User: The target is a DUF736 domain-containing protein.

Target sequence: MANQPIYKADIQIPADVFKEAKEAGPNDKGLYTITASFWNNDRRQNERQPNYTGQVQVKGKRDGAKGYCSMWDNSGGTPAAVGASSASSEVPF

Starting antibody Fv, numbered sequentially along each chain: VH: EVKLVESGGGLVKPGGSLKLSCTASGITISKYQMSWVRQIPEKRLEWVASIVPNDNEIYPDSVKGRFTISRDNVRNILYLQMSSLRSEDTALYYCARDEKLDYWGQGTLVTVSS VL: DIVMTQAAFSNPVTLGTSASISCRSTKSVDDPDDWNYLYWYLQKPGQSPQLLIYQITNRFSGVPDRFSSSGSGTDFTLRISRVEAEDVGVYYCAQELRMLYTFGGGTKLEIK

This is the structural model for those sequences.
């Protein structure tokens, strides 16, 4: 009950990424794949900012539409401040 | 038509502060990565800040801790708050849209001089 | 840190002939798992930069097809066939790695 997630990620998926995923179609198991890639936020200035930032795309579409992602590492003690945005997404699939 | 207009440049002494504005029309800036890029006269372009739609802020080491990018999504205005200004920050400051930096304003001149 | 290197001046060209502008990076763009992109911009006299090429070879909307770009790894070339007077200006390459941009020093295109 008192355990918090040790990592928390917000993943912002634009409508164009959903459109591209739909156009690519599901895999042979009926699944759509969207990749979120995270890198260290080496230029972090305060605890409100995430530990990791990155981008979101349909798997394998390097030149496609982009979303954005953030992740906080809460494993080391006092939780970092959570970013103000929490992505509200509806998945049409 | 996309239009970006920078303002707020001027003369400031070293150690001072200045806030730049970029007023956008023809786009909703909250849907795009927005960036500040500066150009030192007769020298190269240098990227100095970006903000992305999820509000993540990205900076190079040269301005980290001194510059803050922000935006007012209601008024569609991008900002650059500059503090602890140095003579090396003297430049023409552009705002630009998207990851490709596909649209640029005309720039606003910041001069840091004693 | 990425360094983008360009010669400050192109070889002067005659109107209607081809010009080539080179760009070298200290970081290869060939790693498919890195979010690493190459761009070309033109700054005409008295104007703001304008995008010509993104993702190494893609012309931006409205850019004439006499502009082309090639390259891989660390070496990139912008080619302008049939150079026109309005092509005069400074050409910048830029590399974006994980949302961090580095610009080259610019190459001034000169007409004979």
């Amino acid at each position: 009950m008192a355990n918090q997630p040790i990592y928390k990620a917000d993943i912002q998926i634009p409508a164009d990424v959903f459109k591209e995923a739909k156009e690519a179609g599901p895999n042979d198991k009926g699944l759509y794949t969207i990749t979120a890639s995270f890198w260290n936020n080496d230029r972090r200035q305060n605890e409100r900012q995430p530990n990791y930032t990155g981008q979101v795309q349909v798997k394998g579409k390097r030149d496609g539409a982009k979303g954005y992602c953030s992740m906080w590492d809460n494993s080391g003690g006092t939780p970092a401040a959570v970013g103000a945005s929490s992505a509200s997404s509806e998945v049409p699939f | 038509e996309v239009k970006l207009v920078e303002s707020g440049g001027g003369l400031v002494k070293p150690g001072g502060s200045l806030k730049l504005s970029c007023t956008a029309s023809g786009i909703t800036i909250s849907k795009y990565q927005m960036s500040w890029v500066r150009q030192i006269p007769e020298k190269r372009l240098e990227w100095v800040a970006s903000i992305v739609p999820n509000d993540n802020e990205i900076y190079p080491d040269s301005v980290k801790g001194r510059f803050t990018i922000s935006r007012d999504n209601v008024r569609n205005i991008l900002y650059l708050q500059m503090s602890s200004l140095r003579s090396e920050d003297t430049a023409l400051y552009y705002c630009a849209r998207d990851e490709k930096l596909d649209y640029w304003g005309q720039g606003t001149l910041v001069t840091v001089s004693s | 840190d990425i360094v983008m290197t360009q010669a400050a001046f192109s070889n002067p060209v005659t109107l209607g002939t081809s010009a080539s502008i080179s760009c070298r990076s200290t970081k290869s763009v060939d790693d498919p798992d890195d979010w690493n992109y190459l761009y070309w911009y033109l700054q005409k006299p008295g104007q703001s930069p304008q995008l010509l090429i993104y993702q190494i070879t893609n012309r931006f909307s409205g850019v004439p097809d006499r502009f082309s770009s090639s390259g891989s790894g660390t070496d990139f070339t912008l080619r302008i066939s049939r150079v026109e007077a309005e092509d005069v200006g400074v050409y910048y390459c830029a590399q974006e790695l994980r949302m961090l941009y580095t610009f080259g020093g610019g190459t001034k295109l000169e007409i004979k």

All structures, and all judgments of whether binding rises, falls or holds, are computed rather than measured.

How does heavy N54H + light M99S fare against the starting design?

Reply: It is predicted to fare worse. Heavy N54, in CDR-H2, hydrogen-bonds to target Q12 and S70 and lies against Y68, while light M99, in CDR-L3, rests on target G54 and Q55. The variant has no reliable pose, so either the bulkier histidine or the shorter serine could be responsible. The starting design remains the incumbent.

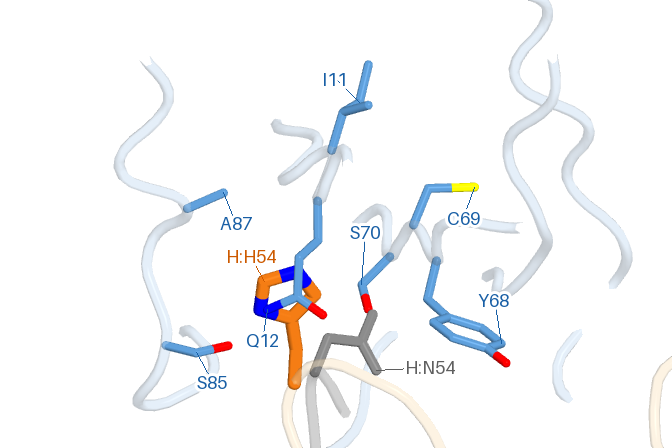
Heavy N54H is laid onto the earlier pose near target Q12, Y68 and S70, with the old side chain gray, the new one orange and target residues blue. Here and below, any dashes link polar atoms that lie close in one sampled model; the text counts only contacts that most of the models share.

User: Would heavy N56L be a stronger or a weaker candidate?

Reply: Weaker, the prediction suggests. This CDR-H2 asparagine touches target T53 and hydrogen-bonds to target S70 and the C69 backbone. Leucine's placement is uncertain, but its side chain cannot form those bonds, which probably explains the loss.

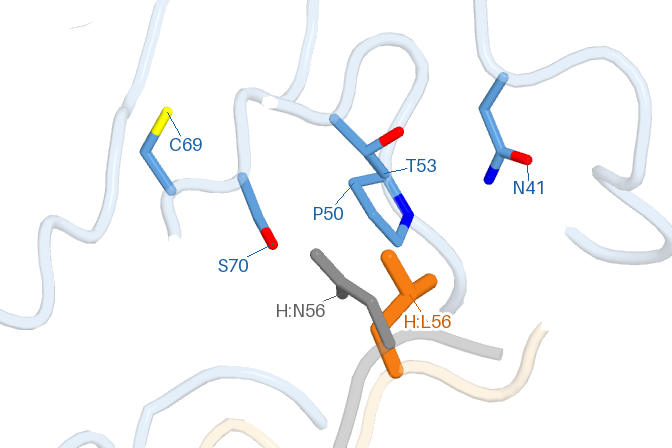
Heavy N56L is shown with target T53, C69 and S70.

User: Is heavy P53E + light L100T a favourable change?

Reply: No, it is computed to be unfavourable. Heavy P53 sits against target Y68, whereas light L100, in CDR-L3, has no consistent target contact. Trading a rigid proline for a flexible acid may unsettle CDR-H2, but no dependable pose emerges and neither replacement is isolated.

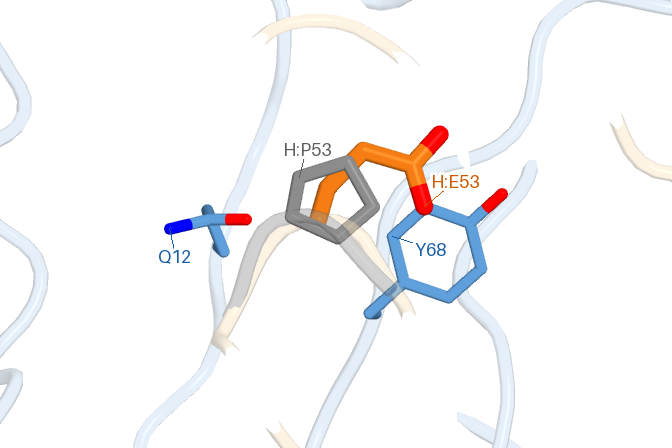
Heavy P53E is overlaid on the earlier pose beside target Q12 and Y68.

User: Is heavy E99D predicted to strengthen or weaken binding?

Reply: It is predicted to strengthen it, and becomes the incumbent. In CDR-H3, heavy E99 lies against target K66 and hydrogen-bonds to target Y68. Aspartate gives up that bond, keeps the packing and gains a salt bridge with K66, so the shorter side chain seems to place its charge better. Elsewhere, the heavy F67 backbone gains a hydrogen bond to target R43.

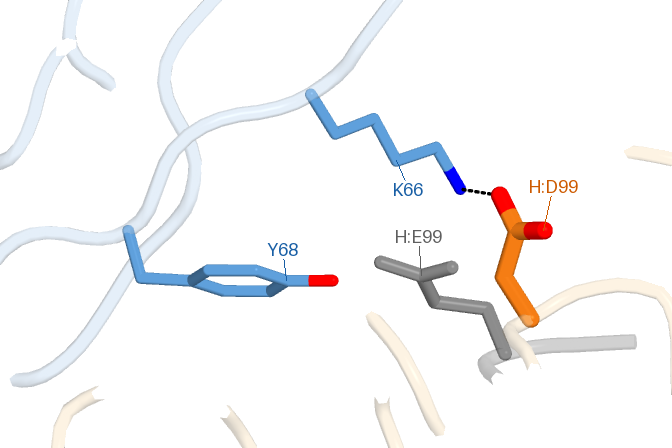
Heavy E99D is shown with target K66 and Y68.

User: Does heavy Q33L + heavy Y59G improve recognition of the target?

Reply: No, predicted recognition worsens sharply. Heavy Q33, in CDR-H1, only grazes target Y68, and heavy Y59, in CDR-H2, leans on target R43. The pair removes an amide and an aromatic ring, but without a trustworthy pose it is unclear which loss matters.

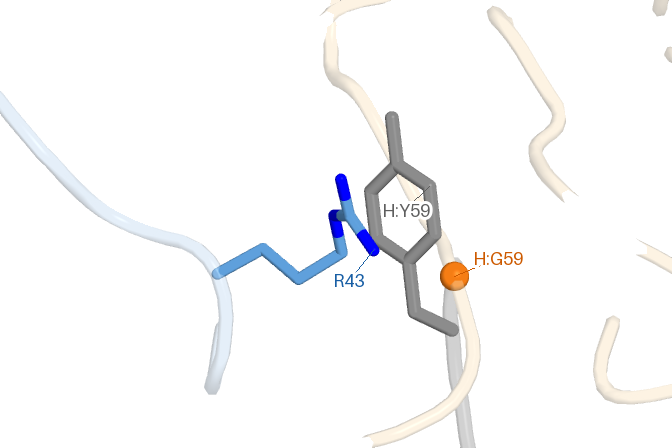
Heavy Y59G is shown beside target R43.

User: What happens to binding with heavy P53F + heavy N54G?

Reply: It is expected to deteriorate greatly. Both original residues contact target Y68, and heavy N54 also hydrogen-bonds to target S70. The variant cannot be placed reliably, though losing proline while adding glycine plausibly loosens CDR-H2, and glycine has no side chain to reach S70.

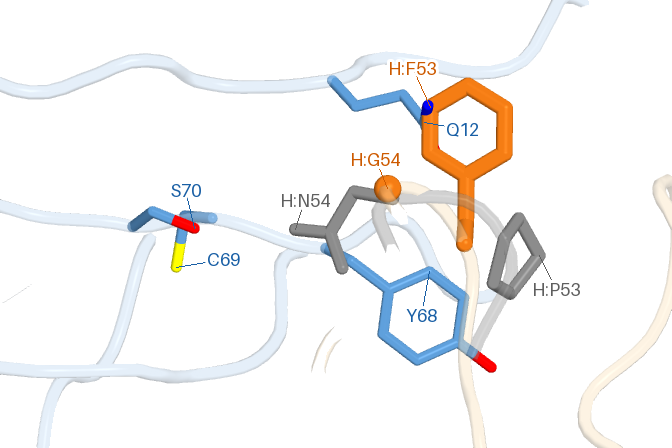
Heavy P53F + heavy N54G is laid onto the earlier pose near target Y68 and S70.

User: How does heavy Q33L + heavy N54Q fare against the incumbent?

Reply: It fares worse in the predictions. Heavy L33 now presses against target Y68, while heavy Q54 keeps the bond to target S70 and reaches the backbone of D10, C69 and S70. However, the pose shifts, heavy N56 loses its bond to target C69, and contacts around target R43 rearrange. The added hydrogen bonds evidently do not ensure a better design.

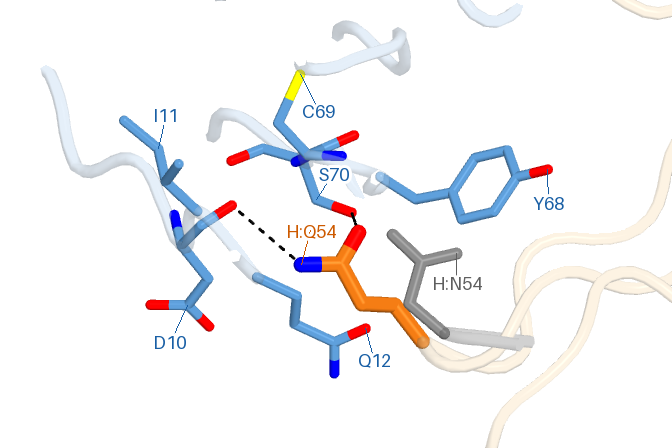
Heavy N54Q is shown with target D10, C69 and S70.

User: Would heavy N54Q + heavy Y59G be a stronger or a weaker candidate?

Reply: Stronger, as modelled, and both replacements carry forward. Heavy Q54 retains the contacts with target Y68 and S70, and its longer side chain hydrogen-bonds to the target backbone at D10 and C69. At heavy 59, packing against target R43 gives way to a backbone hydrogen bond, joined by another from heavy P60. Heavy Q33 also gains a bond to target Y68, although heavy N56, heavy F67 and light Y37 each lose one to the target. Neither replacement can be credited alone.

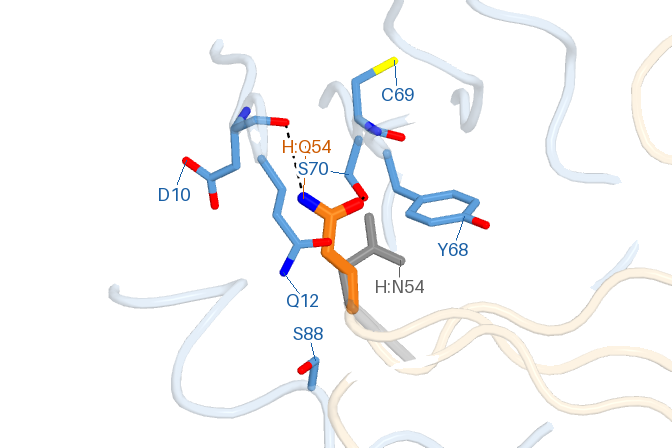
Heavy N54Q is shown near target D10, C69 and S70, with the old binder laid onto the new pose.

User: Is heavy D55T favourable for binding?

Reply: No, it is predicted to be very unfavourable. Heavy D55 has no persistent target contact and the variant has no reliable pose, so contacts do not explain this. The aspartate may help shape CDR-H2 between heavy Q54 and N56.

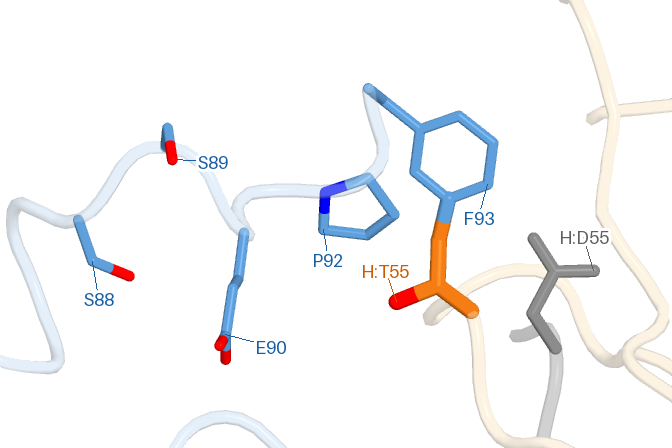
Heavy D55T is shown with target S88, S89 and E90.

User: Is heavy Q33L alone predicted to strengthen or weaken binding?

Reply: It is predicted to weaken it greatly. In the incumbent, heavy Q33 hydrogen-bonds to target Y68. The new pose is uncertain, but leucine has no polar group to offer the tyrosine. That may account for the loss, and both earlier variants carrying this leucine also fall behind.

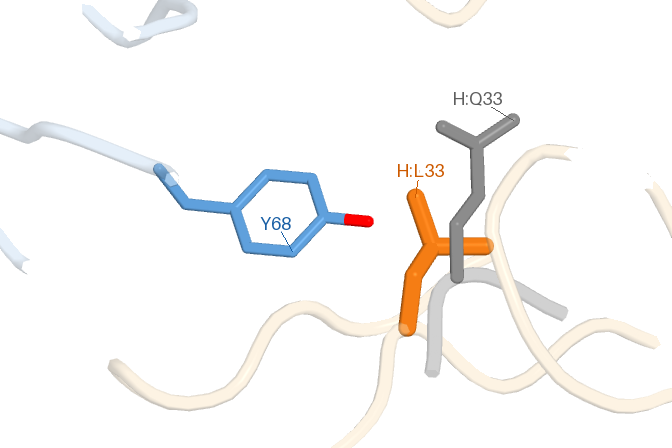
Heavy Q33L is shown beside target Y68.

User: Does light R98H improve recognition?

Reply: No, computed recognition is far worse. Both residues at this CDR-L3 position lie against target W39, but with histidine, light W35 loses its own contact with W39 and its hydrogen bond to target S37. Arginine may therefore help seat that CDR-L1 tryptophan. Gains elsewhere, including a salt bridge from light D30 to target R62, apparently do not compensate.

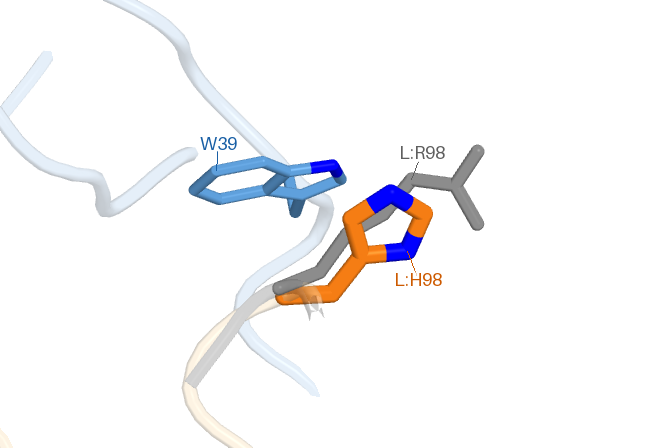
Light R98H is shown beside target W39.

User: What happens when the binder carries heavy D55V?

Reply: Predicted binding deteriorates steeply. There is again no steady contact to lose and no dependable new pose. Valine and threonine are both uncharged and branched near the backbone, so the loop may need aspartate's charge or shape.

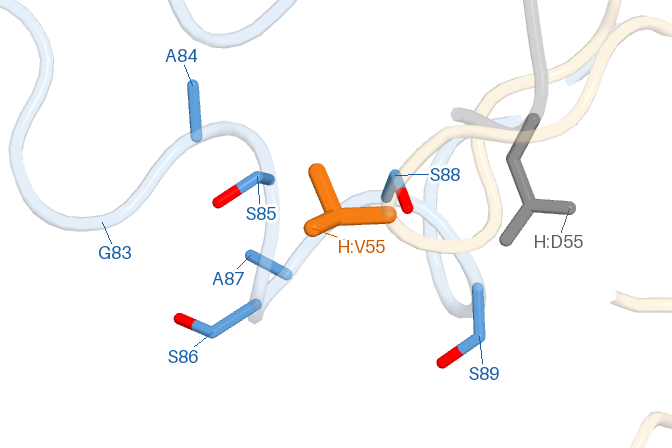
Heavy D55V is overlaid on the earlier pose near target G83 through S89.

User: How does heavy G59S + light N58Y compare with the incumbent?

Reply: It is predicted to fare worse. Heavy S59 bonds to target R43 through its side chain where glycine uses its backbone, and heavy P60 loses its backbone bond to R43. In CDR-L2, light Y58 rests on target D63, which asparagine only brushes. The disturbed backbone hold may outweigh that packing, though either replacement could be at fault.

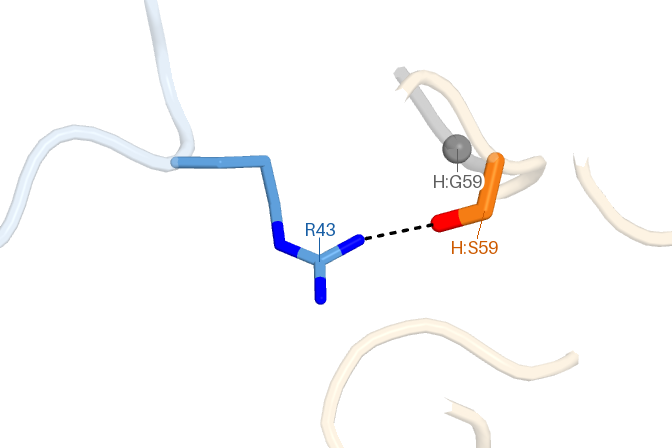
Heavy G59S is shown beside target R43.

User: Would heavy Q54A + light Y39M be a stronger or a weaker candidate?

Reply: Much weaker, by prediction. Alanine cannot reproduce the hydrogen bonds from heavy Q54 to target D10, C69 and S70, whereas light Y39, in CDR-L1, scarcely meets target K66. Losing glutamine is the likelier cause, but the replacements come together and the pose is unresolved.

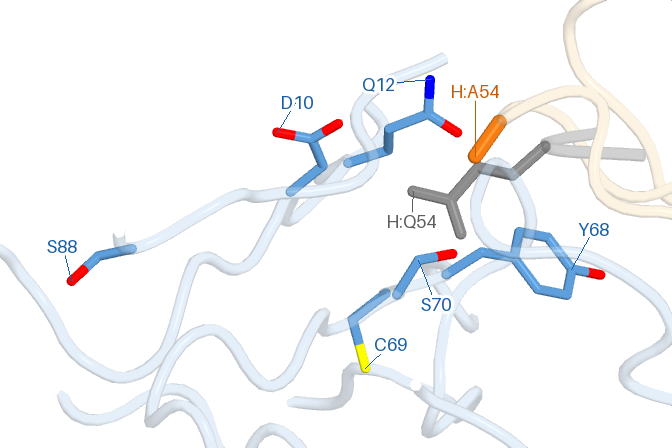
Heavy Q54A is shown with target D10, C69 and S70.

User: Is heavy V52T + light L97Y a favourable change?

Reply: Yes, it is computed to be favourable, and becomes the incumbent. Heavy T52, in CDR-H2, sits against target Y68 as valine does, adding a hydroxyl to a similar shape. Neither residue at light 97, in CDR-L3, steadily touches the target, and light E96 loses a hydrogen bond to target Q55. These contacts leave the gain unexplained.

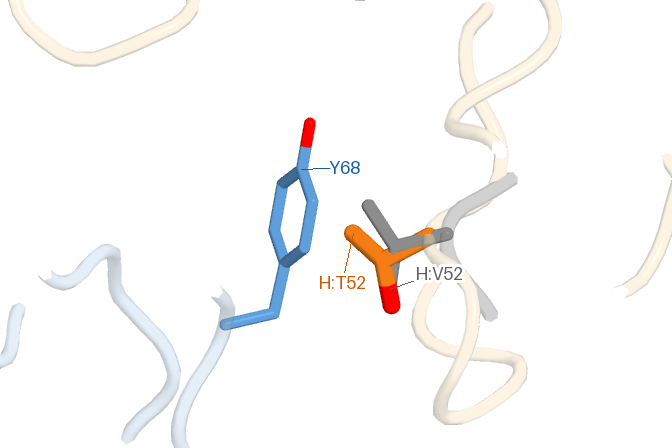
Heavy V52T is shown beside target Y68.

User: Is heavy T52N + light Y37W predicted to strengthen or weaken binding?

Reply: It is predicted to weaken it severely. Heavy N52 still touches target Y68. In CDR-L1, light Y37 hydrogen-bonds to target Q57 and lies against R62 and K66, while tryptophan only packs against target Q55 and K66. Heavy Q33 also loses its bond to target Y68, and light N36 its bond to target R62, despite new bonds elsewhere. The larger ring, lacking a hydroxyl, may fit poorly, but asparagine could contribute too.

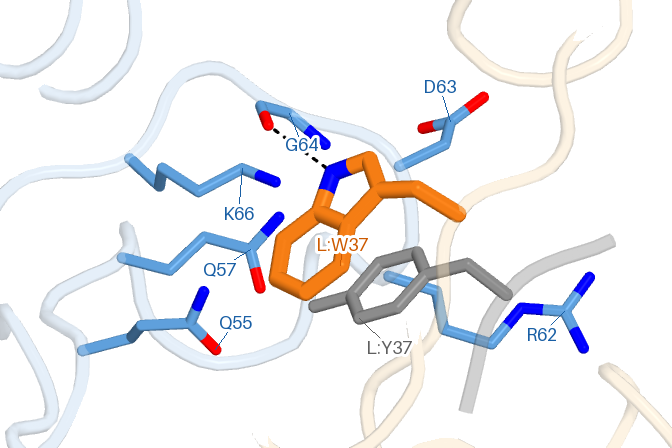
Light Y37W is shown with target Q55, Q57, R62 and K66.

User: Which design is best overall, and what does this target want from a binder?

Reply: The best carries heavy V52T + heavy N54Q + heavy Y59G + heavy E99D + light L97Y. It is predicted to bind far better than the start, with a confidently modelled interface.

Final design: VH: EVKLVESGGGLVKPGGSLKLSCTASGITISKYQMSWVRQIPEKRLEWVASITPQDNEIGPDSVKGRFTISRDNVRNILYLQMSSLRSEDTALYYCARDDKLDYWGQGTLVTVSS VL: DIVMTQAAFSNPVTLGTSASISCRSTKSVDDPDDWNYLYWYLQKPGQSPQLLIYQITNRFSGVPDRFSSSGSGTDFTLRISRVEAEDVGVYYCAQEYRMLYTFGGGTKLEIK

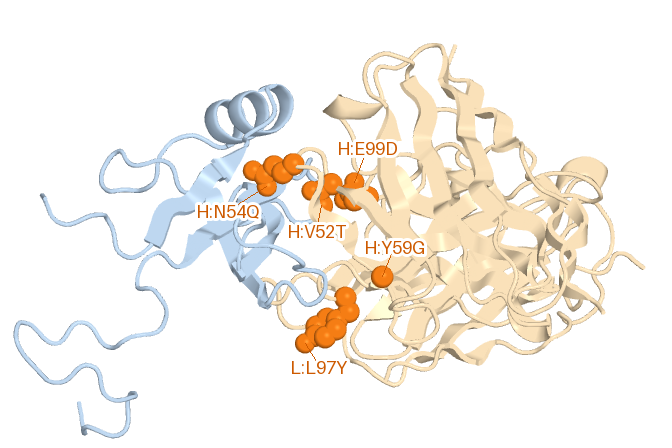
The final complex shows the target in pale blue and the binder in pale orange, with side chains that differ from the start as orange spheres.

On the heavy chain, the predictions favor compact T52 and P53 against target Y68, with amides nearby: heavy Q33 bonding to Y68, heavy Q54 reaching the target's strand backbone, and heavy N56 bonding to target S70. They favor a short acid at heavy 99 for target K66, the only gain traced to a single replacement. Glycine at heavy 59, whose backbone bonds to target R43, is favored together with heavy Q54, as heavy T52 is with light Y97.

On the light chain, they favor keeping the aromatic W35 across the target strands, R98 and M99 against target W39, and Y37 with its hydroxyl at target Q57.

They argue against leucine at heavy 33 or 56, histidine at light 98, and threonine or valine at heavy 55, where aspartate appears to matter even without a steady target contact.